# Fitting a nanobody to the edge of a toxin's sheet

One leucine at this site offers a binder two things at once: a backbone free to form hydrogen bonds and a greasy side chain to lean against. It sits in a strand of the target, a Thermococcus RelE/ParE family toxin from a type II toxin-antitoxin system.

Target sequence: MSYELILSGKSEKALKKAPPEDRKRIVSALFKLKENPWAMQYKKLRGYPFYRVRVGDWRIIYTVDDEARIVYVVRLGKREGVYDSL

Starting nanobody: EVQLLESGGGEVQPGGSLRLSCAASGFPFRYYTMSWYRQAPGKQREWVSTIDSDGDTEYAESVKGRFTISRDNAKNTLYLQMSSLRAEDTAVYYCAREPSLSDVLAGNTDPVWGQGTLVTVKP

Predicted starting complex, target first:
């Protein structure tokens, strides 16, 4: 059963500002998360219901709502800066 | 089934106020970007305002300072508070669920539309 892939408003803005080559890699990773949110090498963020995967210098922070079948991308950003607004 | 049901339209004097509501069902409302659009007689449907899942808002220039979009995720309801209404605000107002990234990647770029509610600002 596949998931719906939804970006937060902040994640959409970050994706739009990403350099084109980075954006291509990020979109590819997002598609993988949509198909199976646990297939990439993820880490659970301590103290949050969020998971993180790496795409080069970028981090995708997401959560999974299994009842709604949603992969929700909470934040996108480079390295430590992505955590600033959590 | 996804449903968007607008209400709160009616007749109002210039300078008056109305509050539109949109009851959403059949999808997980809190995750979606939601918008209001309007269509005056003989005109194309035009964007009015958007509120994203983070609660950040945007407004068409023609309504800034007069309209306020809001959402209540606990009630699955989108609102549009309209004030300082003018004759040019007369239109059918539509609630819209904007496409997700999944929708866009699949080639589905149109919003899901409600039925509309008529707002008439009297001369």
């Amino acid at each position: 059963m596949s998931y719906e892939l939804i970006l937060s408003g902040k994640s959409e803005k970050a994706l739009k500002k990403a350099p084109p080559e980075d954006r291509k890699r990020i979109v590819s990773a997002l598609f993988k998360l949509k198909e199976n949110p646990w297939a990439m090498q993820y880490k659970k963020l301590r103290g949050y219901p969020f998971y993180r995967v790496r795409v080069g210098d970028w981090r995708i922070i997401y959560t999974v709502d299994d009842e709604a079948r949603i992969v929700y991308v909470v934040r996108l950003g480079k390295r430590e800066g992505v955590y600033d607004s959590l | 089934e996804v449903q968007l049901l607008e209400s709160g339209g009616g007749e109002v004097q210039p300078g008056g106020s109305l509050r539109l509501s949109c009851a959403a069902s059949g999808f997980p409302f809190r995750y979606y970007t939601m918008s209001w659009y309007r269509q005056a007689p003989g005109k194309q449907r035009e964007w009015v305002s958007t509120i994203d899942s983070d609660g950040d808002t945007e407004y068409a220039e023609s309504v800034k300072g007069r309209f306020t979009i809001s959402r209540d995720n606990a009630k699955n309801t989108l609102y549009l508070q309209m004030s300082s209404l003018r004759a040019e605000d007369t239109a059918v107002y539509y609630c819209a669920r904007e496409p997700s990234l999944s929708d866009v990647l699949a080639g589905n770029t149109d919003p899901v539309w409600g039925q509309g509610t008529l707002v008439t600002v009297k001369p």

Residues are numbered sequentially along each chain, without an antibody scheme. All structures and effects on binding here were computed, not measured.

At the start, the nanobody's CDR3 loop paired backbones with that leucine, target L5. CDR1 covered target I6, I70 and Y72, while CDR2 reached target G9, K10 and K13. Each mutant made substitutions in the running best binder.

## 1. D54T and D56Y

In a word, the prediction for D54T with D56Y was worse, and by a long way. In CDR2, D54 had hydrogen-bonded to the backbone of target G9 and K10, and D56 had formed a salt bridge with target K13. No reliable pose emerged, perhaps because this lysine-rich stretch favors acidic partners.

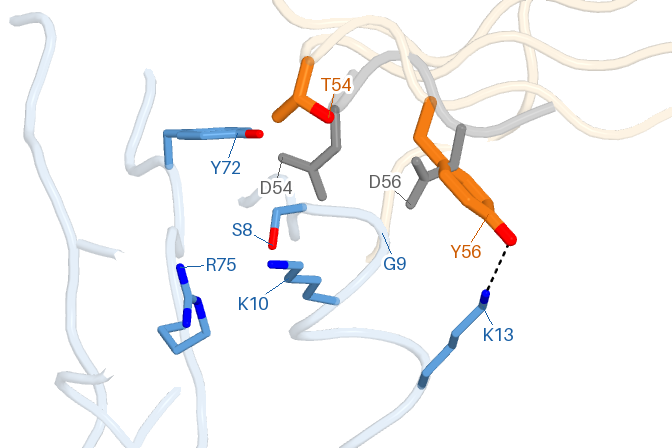
D54T and D56Y near target G9, K10 and K13, with old side chains gray, new ones orange and target residues blue. These views use one predicted model apiece and draw its polar contacts as dashes; the discussion ignores those that don't recur across predictions.

## 2. D52E and D54L

After D52E and D54L, predicted binding deteriorated sharply. Binder E52 gained a hydrogen bond to the target's G9 backbone, but L54, whose side chain cannot accept such bonds, lay against target Y72 instead. The salt bridge to target K13 also disappeared.

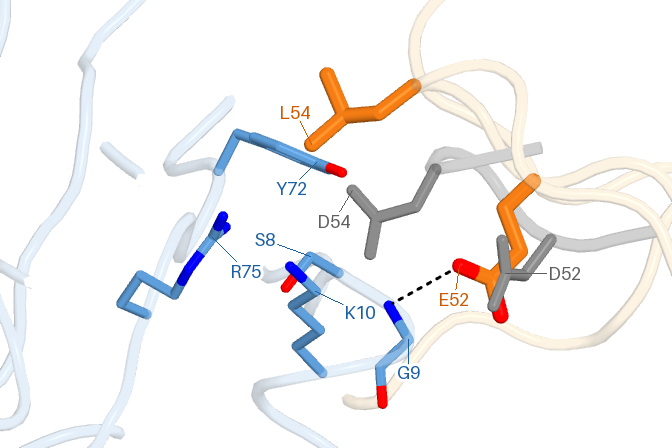
D52E and D54L near target G9, K10 and Y72.

## 3. D54S and S102T

Next to the running best, the D54S and S102T mutant was predicted to bind far worse. Both original residues had bonded to target backbone, D54 at G9 and K10, and CDR3's S102 at L5. Without a dependable pose, the contacts could not explain the loss.

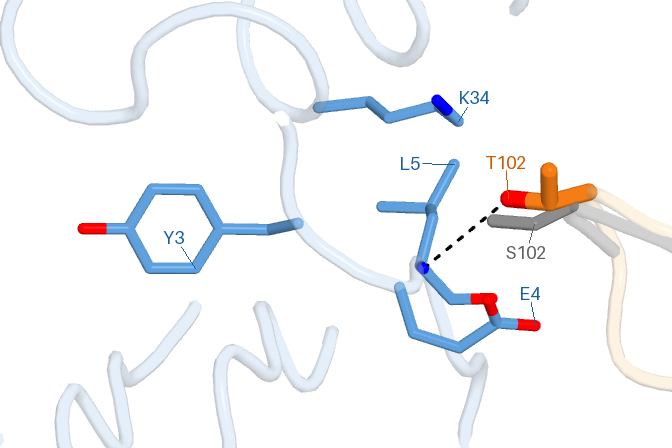
S102T near target E4, L5 and K34.

## 4. L101I and S102W

For L101I with S102W, the computed verdict was strongly destabilizing for binding. Both positions had paired backbones with target L5, and the mutant could not be placed with confidence. A branched isoleucine beside a bulky tryptophan may have crowded that pairing.

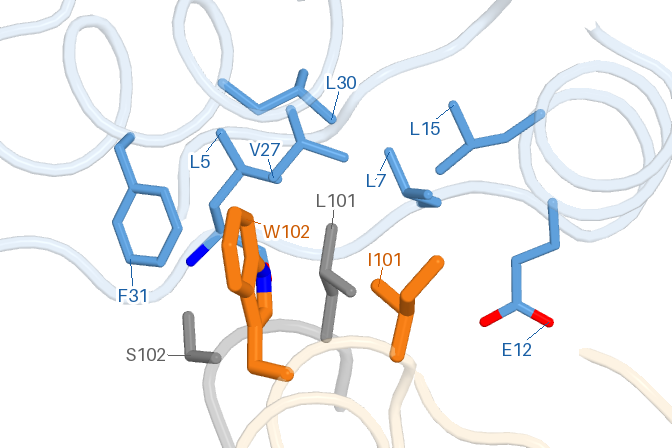
L101I and S102W near target L5, L7 and F31.

## 5. E58D and L101F

With E58D and L101F, the modelled interaction was reinforced. F101 kept leucine's backbone pairing and its contacts with target L5 and L7, then reached further to L15 and L30. The ring probably filled this hydrophobic pocket more completely. CDR2 position 58 made no lasting contact either way, though its effect was not isolated. Both substitutions were carried forward.

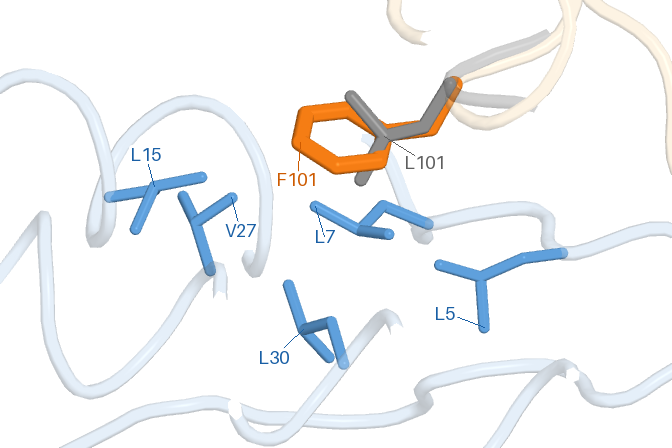
L101F among target L5, L7, L15 and L30.

## 6. S53A and F101Y

The thing to know about S53A with F101Y is that it strengthened predicted binding. Binder position 53 exchanged a hydrogen bond to target Y72 for nonpolar contact, while Y101 touched the same leucines as F101.

Nearby, binder D52 bonded to the target's G9 backbone, and binder D54 switched from target G9 and K10 to Y72. This rearrangement may have helped, but neither substitution can take sole credit. Both joined the running best.

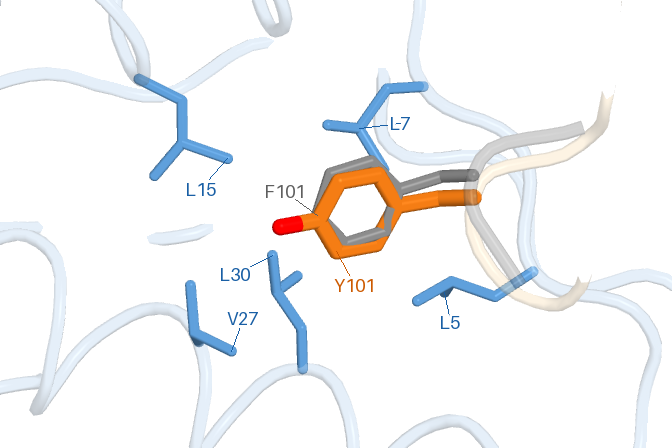
F101Y among target L5, L7, L15 and L30.

## 7. S100D and D103P

Summed up briefly, S100D with D103P was predicted to be much worse. Binder S100 had hydrogen-bonded to target E4, with D103's like charge close by. No credible pose remained. Aspartate at 100 may have repelled E4, or proline may have distorted CDR3.

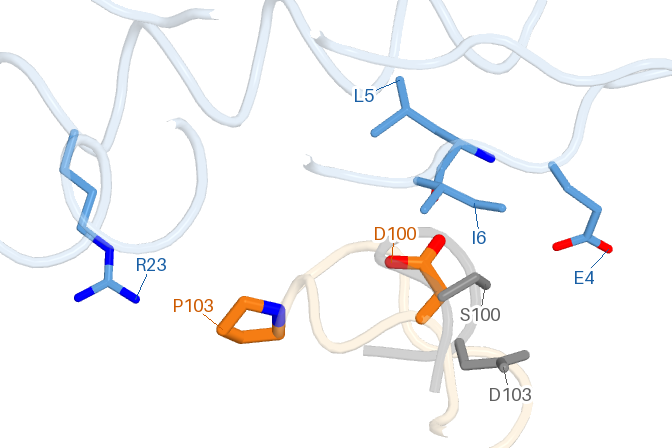
S100D and D103P near target E4, L5 and I6.

## 8. S100N and L105F

Modelled binding after S100N and L105F fell steeply. N100 still bonded to target E4 and touched I6, while F105 rested on target F31, which leucine had only grazed. Binder D56 lost its salt bridge, by then made with target K10, but the local contacts did not explain the drop.

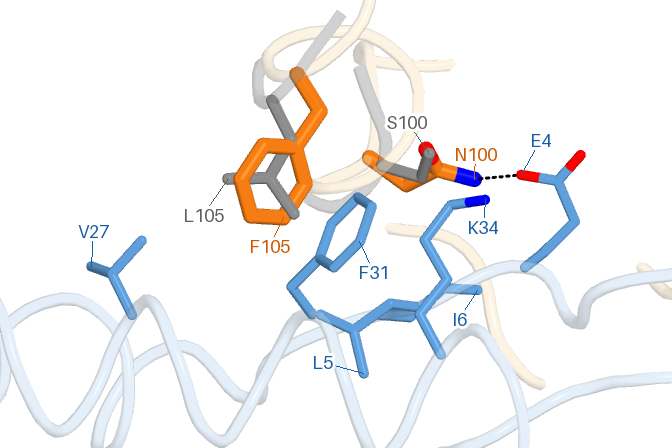
S100N and L105F near target E4, I6 and F31.

## 9. T33I and D56S

Compared with the running best, the T33I and D56S mutant was expected to bind far more weakly. CDR1 position 33 stayed at the fringe of the interface. S56 gave up the salt bridge to target K10, and binder D54 lost its hold on target Y72 and R75, suggesting that CDR2's polar contacts depend on one another.

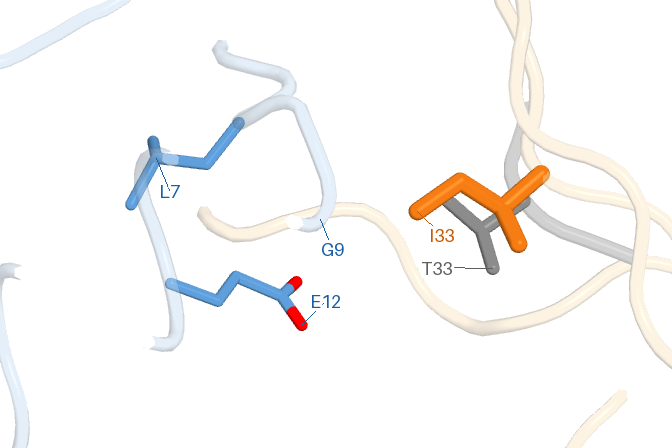
T33I near target L7, G9 and E12.

## 10. Y31F and Y101L

The verdict on Y31F with Y101L was a large predicted loss of binding. Lacking a hydroxyl, F31 kept its packing but lost the hydrogen bond to target D65. L101 no longer reached target L15 and L30, consistent with the pocket preferring a ring. A new salt bridge from binder R30 to target D65 evidently did not compensate.

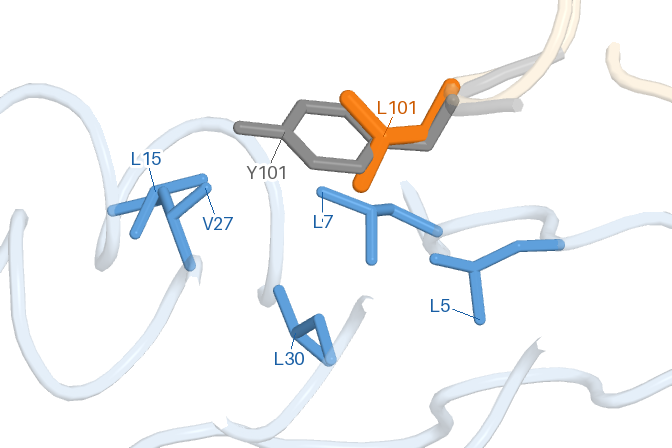
Y101L near target L5, L7, L15 and L30.

## 11. Y31V and Y32H

With Y31V and Y32H, the computed interaction was badly undermined. Y31 had lain across target D65, I70 and Y72, and Y32 against target I6. The mutant found no convincing pose, possibly because the smaller side chains left this face of the sheet poorly covered.

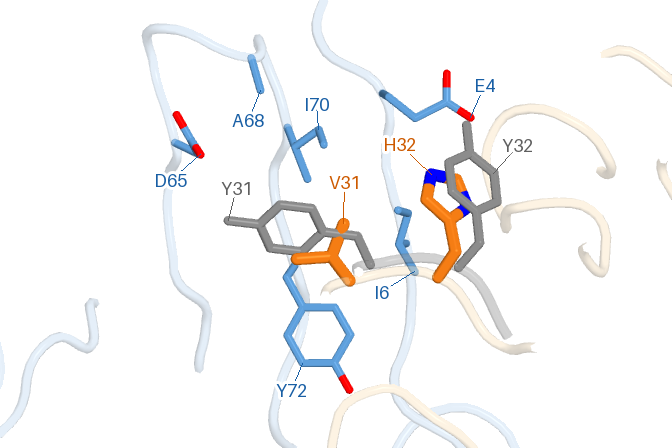
Y31V and Y32H near target I6, D65, I70 and Y72.

## 12. D52Y and S102R

What D52Y and S102R did was greatly weaken the predicted interaction. D52 and S102 had bonded to the target backbone at G9 and L5, respectively. The new pose was uncertain. Large side chains may not fit so close to backbone, and arginine would bring positive charge toward target K34.

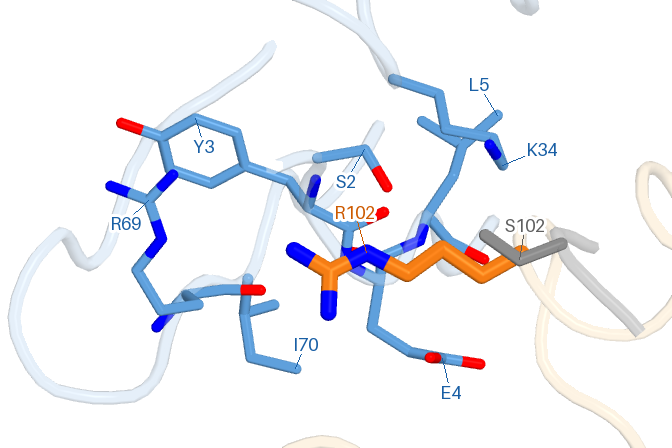
S102R, laid onto the earlier design's pose, near target E4, L5 and K34.

## 13. S102D and D103Y

Beside the running best, the S102D and D103Y mutant was predicted to bind about equally well. D102 gained a salt bridge with target K34, and Y103 removed a like charge near target E4. However, position 102 lost its backbone pairing with target L5, and binder Y32 replaced S100 in bonding to E4. Gains and losses may have cancelled, and neither substitution was kept.

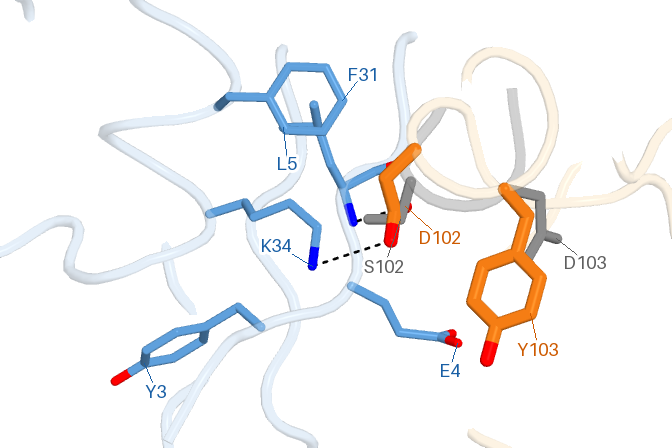
S102D and D103Y near target E4, L5 and K34.

## 14. Y31K and D56W

My short summary of the prediction for Y31K with D56W would be far worse. K31 retained none of tyrosine's steady contacts with target D65, I70 and Y72, and W56 lost the salt bridge to target K10. The nanobody adopted a different pose, plausibly because CDR1 and CDR2 were loosened together.

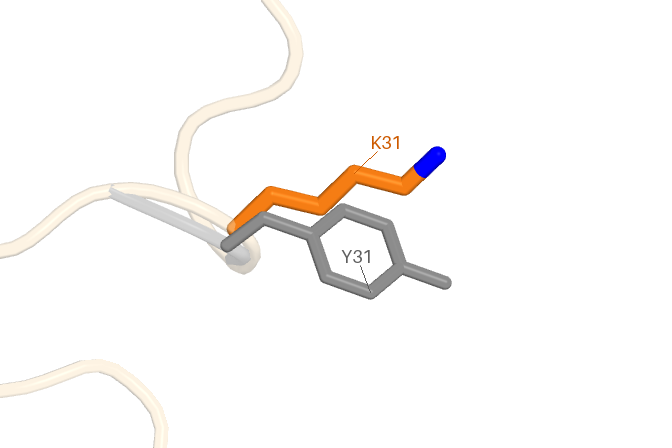
Y31K, with the old binder laid onto the new pose and no target residue close enough to draw.

## 15. P28H and D103S

Following P28H and D103S, predicted binding improved. In CDR1, H28 touched target A68 as well as I70, where the running best's proline met only I70. S103 merely brushed target E4 but removed a negative charge beside it, and binder S102 gained a hydrogen bond to that glutamate. Added packing, reduced repulsion or both could account for the gain. Both substitutions were kept.

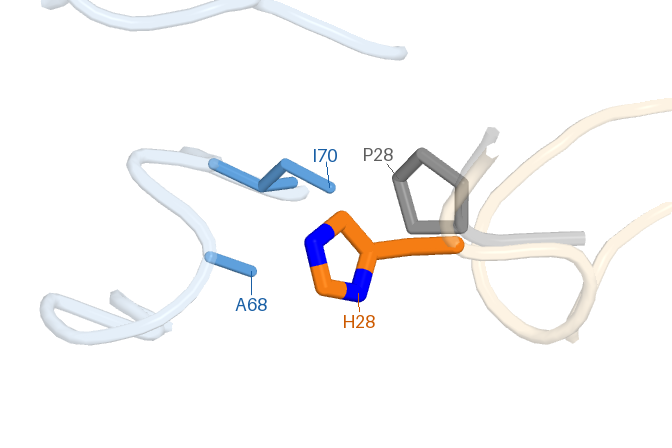
P28H beside target A68 and I70.

## 16. Y32L and L105Y

On Y32L with L105Y, the computed verdict was heavily destabilizing for binding. L32 still touched target I6, and Y105 settled against target V27 and F31, which leucine had only skimmed. Binder Y101 exchanged contact with target L30 for F31. That shift may have been costly, though the contacts offered no clear explanation.

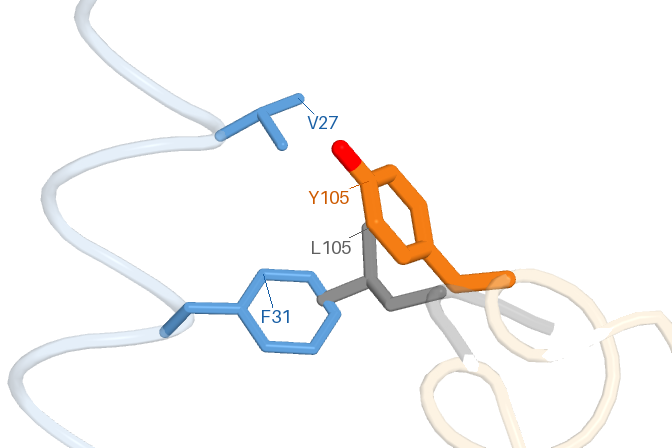
L105Y beside target V27 and F31.

## 17. D52N and D56S

Owing to D52N and D56S, the modelled interaction was severely weakened. N52 lost the hydrogen bond to the target's G9 backbone, S56 lost the salt bridge to target K10, and binder D54 let go of target Y72. Again, this surface appeared to favor an acidic CDR2.

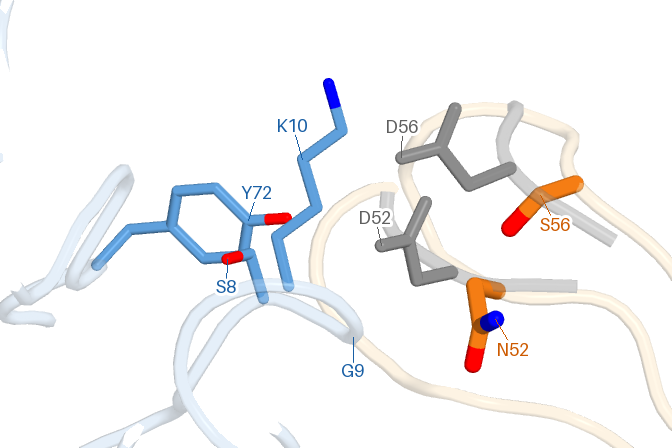
D52N and D56S near target G9, K10 and Y72.

## What this target wants

The best design was mutant 15, carrying P28H, S53A, E58D, L101Y and D103S relative to the start. It had a confidently modelled interface and was predicted to bind far better than the starting nanobody.

Final sequence: EVQLLESGGGEVQPGGSLRLSCAASGFHFRYYTMSWYRQAPGKQREWVSTIDADGDTDYAESVKGRFTISRDNAKNTLYLQMSSLRAEDTAVYYCAREPSYSSVLAGNTDPVWGQGTLVTVKP

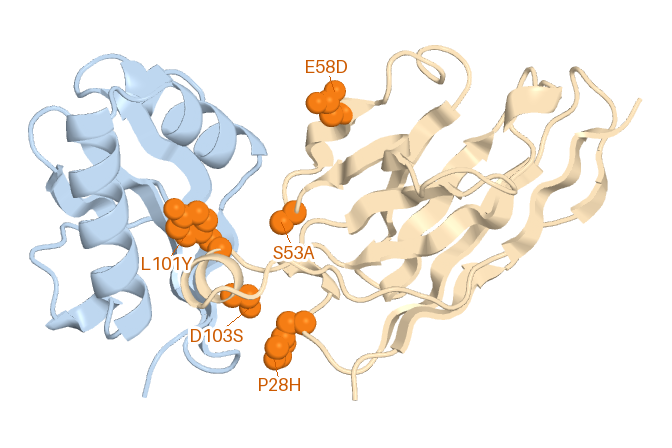
The final complex, with the target pale blue, the binder pale orange and side chains that differ from the start as orange spheres.

Because substitutions came in pairs, preferences at single positions remain inferences. In CDR3, the predictions favor backbone pairing with target L5 through positions 101 and 102, with an aromatic ring at 101 reaching target L15 and L30. Small, neutral serines at 100, 102 and 103 suit the surroundings of target E4, although aspartate at 102 was tolerated alongside D103Y.

In CDR1, they favor tyrosines at 31 and 32 to cover the sheet and bond to target D65, with histidine fitting at 28. In CDR2, they favor aspartates at 52, 54 and 56, facing target G9, Y72 and K10 respectively, with alanine fitting at 53.

The predictions argue against replacing those aspartates or tyrosines, putting bulky residues at 102, or adding rings at 105 simply to touch more of the target.